The target is coactosin-like protein.

Target sequence: MATKIDKEACRAAYNLVRDDGSAVIWVTFKYDGSTIVPGEQGAEYQDFIQECTDDVRLFAFVRFTTGDAMSKRSKFALITWIGENVSGLQRAKTGTDKTLVKEVVQVPSASADDETCDAESPSLFRAHL

Starting nanobody, numbered sequentially along the chain like the target: EVQLLESGGGLVQPGGSLRLSCAASGRAPSISMMGWFRQAPGKGREFVATIRTSDGSTYYGDSVKGRFTISRDNSKNTAYLQMNSLRAEDTAVYYCAAQYAYTKGYRDPLMYAYWGQGTQVTVSS

All structures and binding effects described here are computed, not measured.

## Round 1

Were the binder to take on T53S+G105D, the predicted result would be better binding. Position 53 in CDR2 makes no lasting target contact before or after. In CDR3, D105 sits near the target's D47, a like charge, but the binder's K104 gains packing and a salt bridge with D47, which may outweigh the repulsion. Both mutations are carried forward.

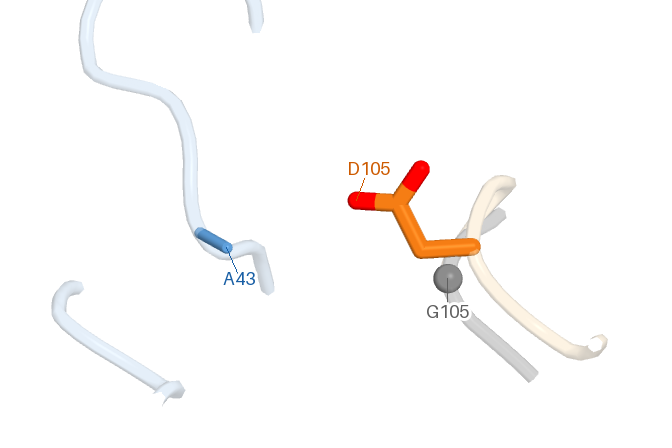
G105D near target A43, with the old side chain gray, the new one orange and target residues blue. The close-ups each come from a single predicted structure, whose polar contacts are dashed; the text counts only contacts that most of the models share.

## Round 2

Our calculations indicate that Q99H+A101T strongly disfavors complex formation. These CDR3 residues originally rest against target Q41, with A101 also touching E40. Both replacements hydrogen-bond to Q41, while H99 reaches target L16 and T101 reaches G39. More contacts need not mean a better fit, and the pair is dropped.

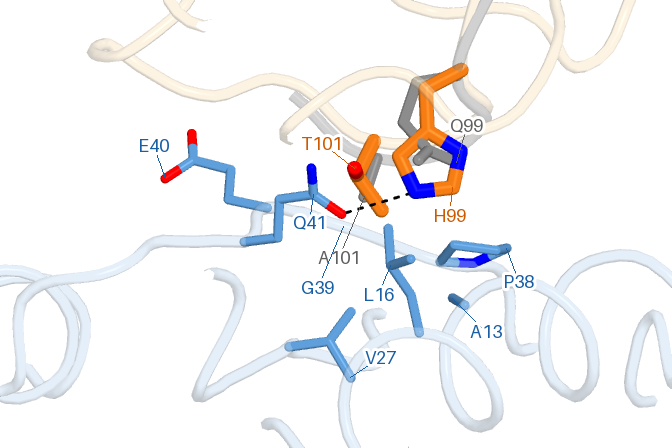
Q99H+A101T with target L16 and P38 through Q41.

## Round 3

Introducing Q99V+M111F lowers predicted affinity. V99 only grazes target Q41. In CDR3, F111 keeps methionine's contacts and adds target G42 and A43, but the binder's T103 loses its hydrogen bond to the Q41 backbone. The rigid ring may displace the loop, though either mutation could be responsible. Neither is kept.

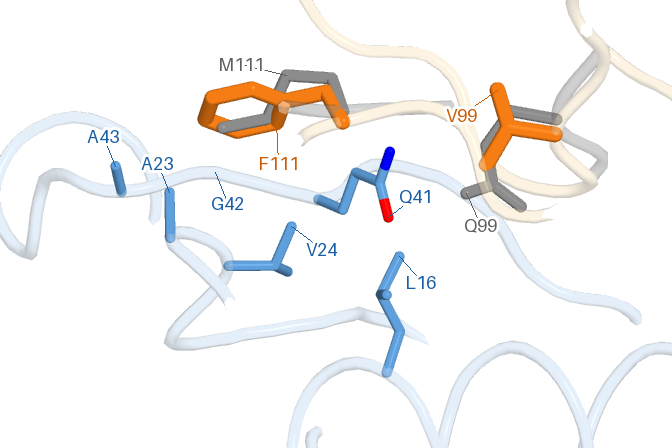
Q99V+M111F with target L16, A23, V24 and Q41 through A43.

## Round 4

With Y102Q+T103N, modelled binding weakens sharply, and the binder cannot be placed reliably. In the best design so far, Y102 pairs its backbone with target G39 and Q41, while T103 hydrogen-bonds to the Q41 backbone. Tyrosine and threonine favor extended conformations, so replacing both may destabilize this pairing. The pair is discarded.

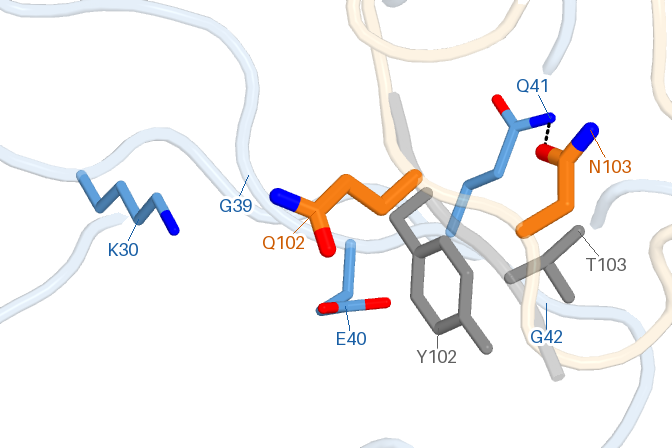
Y102Q+T103N with target K30 and G39 through G42.

## Round 5

Incorporating M34T is expected to leave affinity about the same. Neither side chain at this CDR1 position engages the target consistently, which fits the neutral result. M34 stays.

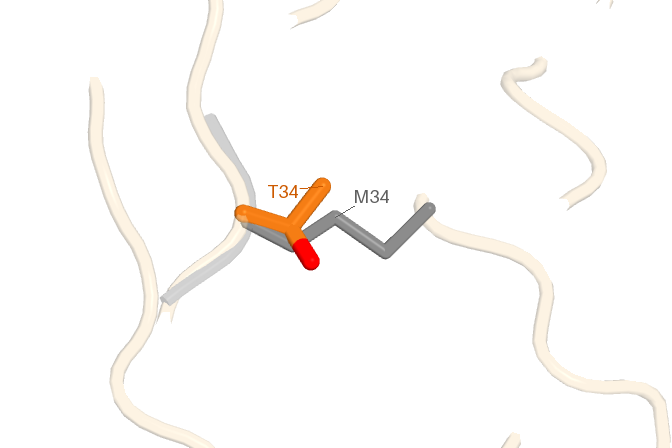
M34T, with no target residue close enough to be drawn.

## Round 6

Were the binder to take on A101T alone, the predicted result would be weaker binding. Threonine adds packing on target P38 and G39 and a hydrogen bond to Q41, but its branch may crowd a space suited to a methyl group. The loss is smaller than in round 2, suggesting that Q99H added harm there. A101 stays.

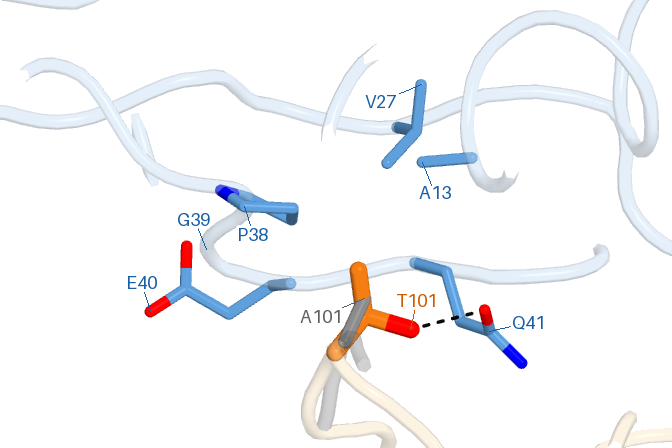
A101T with target V27 and P38 through Q41.

## Round 7

Our calculations indicate that A101G+M111F strongly disfavors the complex, leaving no dependable structure. Glycine removes the methyl group that rested on target E40 and Q41, while phenylalanine replaces a flexible chain lying on target A23 and V24. Either could unsettle CDR3, and both are dropped.

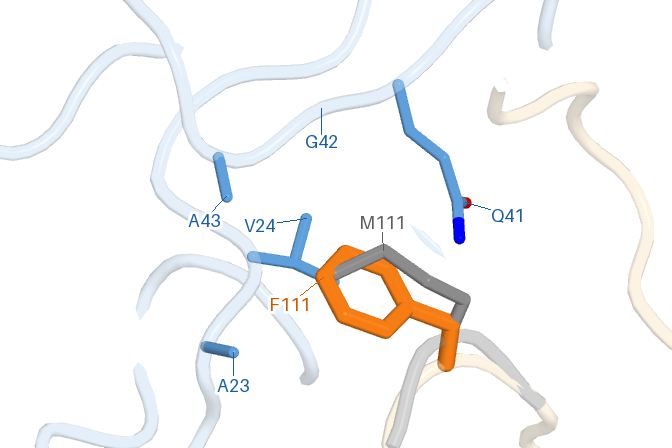
M111F with target A23, V24 and Q41 through A43.

## Round 8

Introducing P29F+D105G decreases predicted affinity. In CDR1, F29 brushes target D6, where proline had no regular contact. Restoring G105 removes the like charge near target D47, yet the binder's K104 stops packing on D47. Together with round 1, this suggests that D105 helps position K104, although P29F may also contribute. Neither is retained.

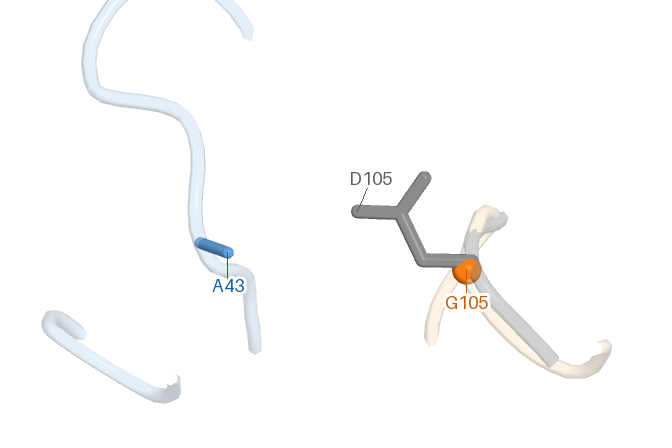
D105G near target A43.

## Round 9

With A101G+T103K, predicted binding weakens greatly, and the binder's placement becomes uncertain. Both original residues packed on target Q41. Losing alanine's methyl and the threonine that hydrogen-bonded to the Q41 backbone plausibly loosens this patch, so the best design so far stands.

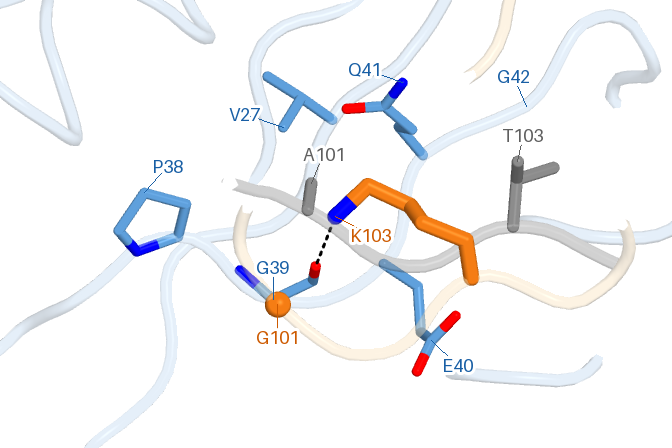
A101G+T103K with target V27 and P38 through G42.

## Round 10

Incorporating Q99V alone is expected to boost affinity. Glutamine packed on target Q41, whereas valine only skims Q41 and L16. The contacts do not explain the gain, though a compact, strand-favoring residue may steady the base of CDR3. The result also points to M111F as the liability in round 3. Q99V is carried forward.

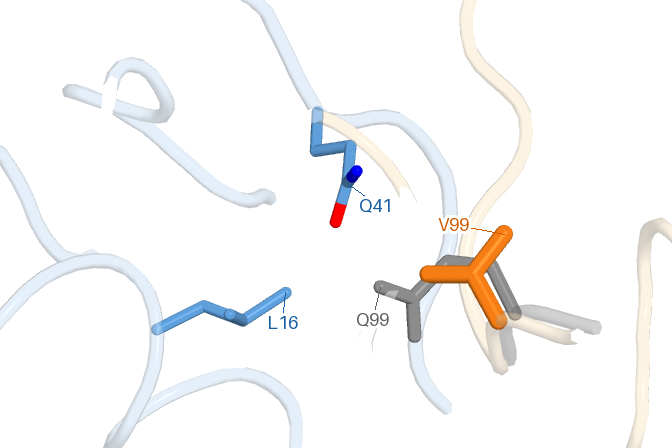
Q99V with target L16 and Q41.

## Round 11

Were the binder to take on M33L+L110E, predicted binding would improve. Position 33 in CDR1 forms no persistent target contact with either residue, and E110 in CDR3 packs on target A23 as leucine did. The contacts leave the gain unexplained, and neither mutation can be credited alone. Both join the best design so far.

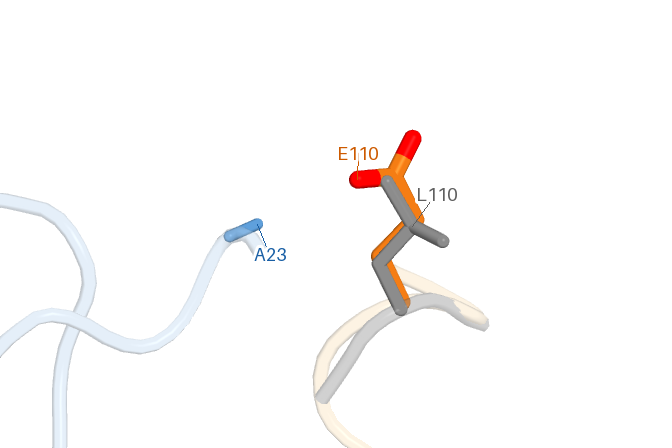
L110E beside target A23.

## Round 12

Our calculations indicate that Y102R disfavors complex formation. Arginine keeps the backbone pairing and forms a salt bridge with target E40, and the binder's R27 gains one with D6. However, R102 approaches the target's positive K30, and three contacts disappear: binder Y100 with target P38, A101 with E40, and T103's hydrogen bond to Q41. These costs seem to outweigh the salt bridges, so Y102 stays.

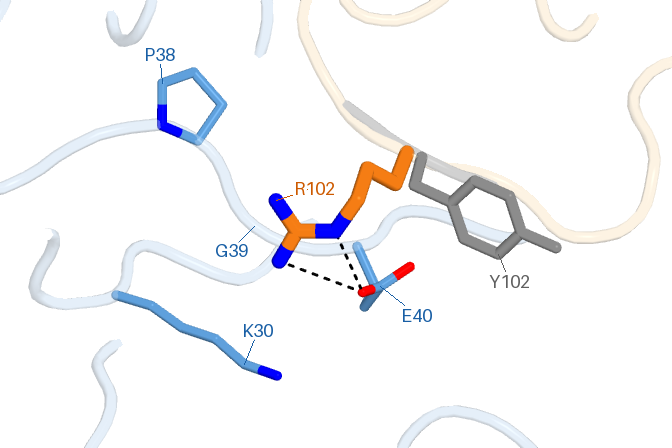
Y102R with target K30, P38, G39 and E40.

## Round 13

Introducing S30F+A113G greatly reduces predicted affinity and yields no trustworthy model of the complex. Phenylalanine lacks the hydroxyl with which S30 in CDR1 hydrogen-bonded to target D6. Glycine removes the methyl with which A113 in CDR3 touched target L16. Either loss may matter, and the pair is dropped.

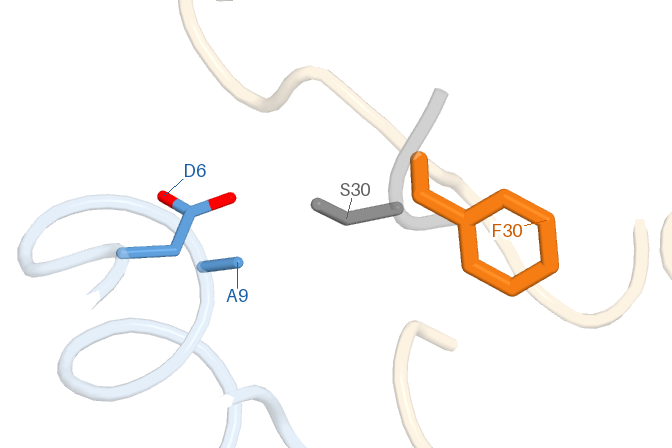
S30F with target D6 and A9.

## Round 14

With S30Y+A113R, modelled binding weakens. Y30 packs on target D6 and V37 but gives up serine's hydrogen bond, while R113 still touches target L16. That bond's loss may be a cost shared with round 13, though a charge beside leucine could also hurt. S30 and A113 remain.

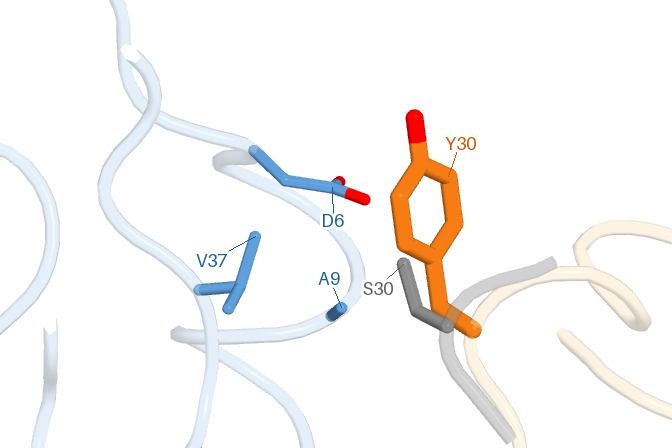
S30Y with target D6, A9 and V37.

## Round 15

Incorporating A101V+T103K is expected to cut affinity sharply, and no binding arrangement emerges with confidence. Valine brings a branch beside target E40 and Q41, as threonine did, while a long lysine replaces the binder's compact contact with Q41. Crowding and a lost hydrogen bond are both plausible causes. Neither mutation is kept.

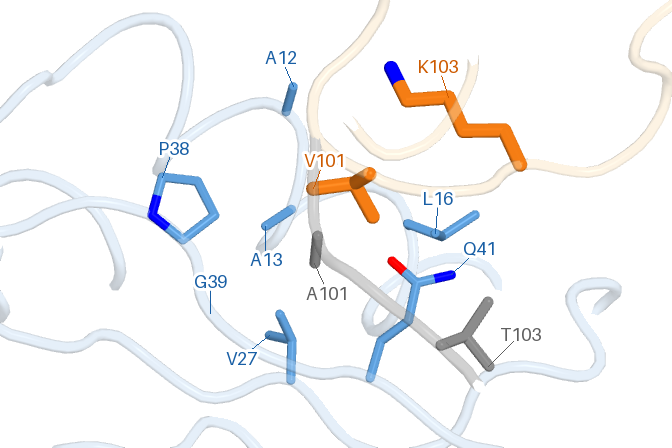
A101V+T103K with target V27, P38, G39 and Q41.

## Round 16

Were the binder to take on A101N+M111T, the predicted result would be a large loss of binding, with no well-defined complex. Asparagine puts a larger polar group against target E40 and Q41. Threonine may be too short to cover target A23 and V24 as methionine did. Both are set aside.

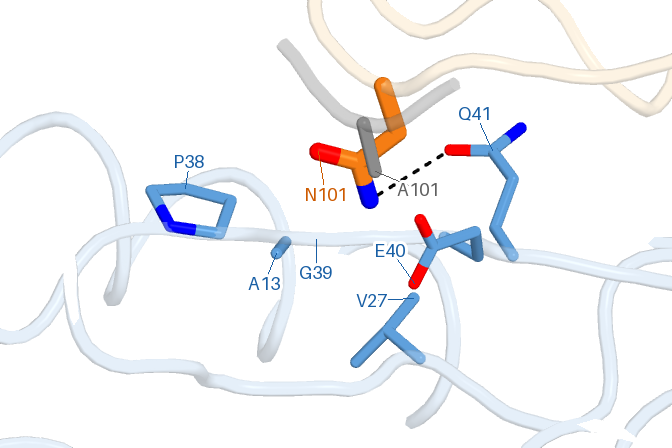
A101N with target V27 and P38 through Q41.

## Round 17

Our calculations indicate that A101V+K104N strongly disfavors the complex, whose geometry is again uncertain. Valine enlarges the side chain facing target E40 and Q41, and neutral asparagine cannot form lysine's salt bridge with target D47. Their effects cannot be separated, and the best design so far is unchanged.

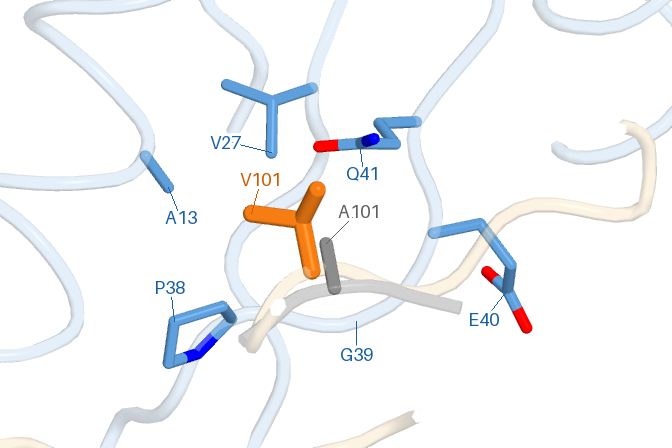
A101V laid onto the earlier design's pose, with target V27 and P38 through Q41.

## Round 18

Introducing Y102P lowers predicted affinity. Proline packs on target G39 and E40 and keeps the backbone bond to Q41, but it has no amide hydrogen, and the bond to G39 disappears. The binder's Y100 and A101 also lose contact with target P38 and E40, respectively, suggesting that the disruption spreads. Y102 is retained.

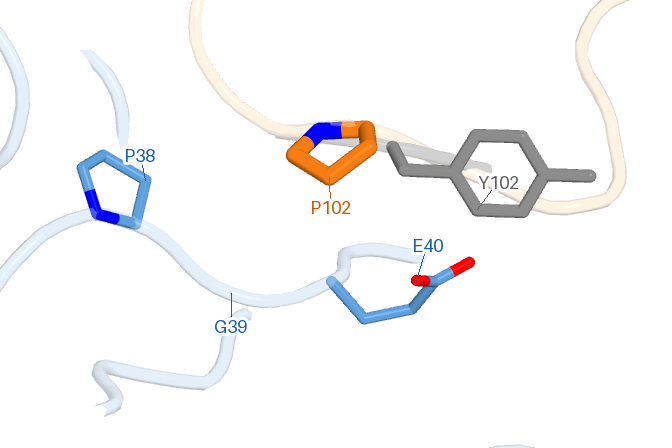
Y102P with target P38, G39 and E40.

## What the predictions favor

The best design overall comes from round 11 and carries M33L+T53S+Q99V+G105D+L110E. It is predicted to bind far better than the starting nanobody, with a confidently modelled interface.

Final sequence: EVQLLESGGGLVQPGGSLRLSCAASGRAPSISLMGWFRQAPGKGREFVATIRSSDGSTYYGDSVKGRFTISRDNSKNTAYLQMNSLRAEDTAVYYCAAVYAYTKDYRDPEMYAYWGQGTQVTVSS

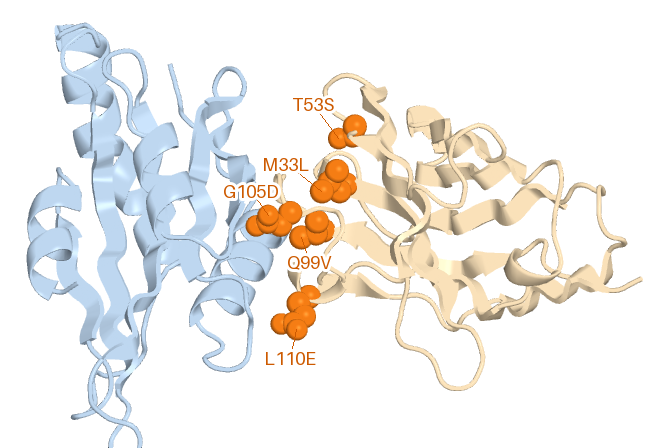
The final complex, with the target pale blue, the binder pale orange and side chains that differ from the start as orange spheres.

The predictions favor a CDR3 that lies along the target's P38–Q41 strand. Binder position 102 supplies the backbone pairing and does better with tyrosine than with arginine or proline. Position 101 favors alanine: every variant with a larger or smaller residue fares worse, although only threonine is tested alone. T103 offers a small hydroxyl-bearing side chain to target Q41, and compact valine suits position 99.

Around this core, the binder's aromatic Y100 covers target A9, A12 and P38, flexible M111 lies on A23 and V24, and small A113 meets L16. At the edges, binder S30 hydrogen-bonds to target D6, the E1 backbone bonds to E8, and positive K104 pairs with D47, perhaps helped by D105. The evidence at most of these positions comes from paired mutations, and E1 and Y100 are never varied.

The predictions argue against crowding position 101, interrupting the backbone bonds at 102, placing phenylalanine at 111, or trading the polar contacts at 30, 103 and 104 for other side chains. An extra contact is of little value here if it disturbs the loop's existing fit.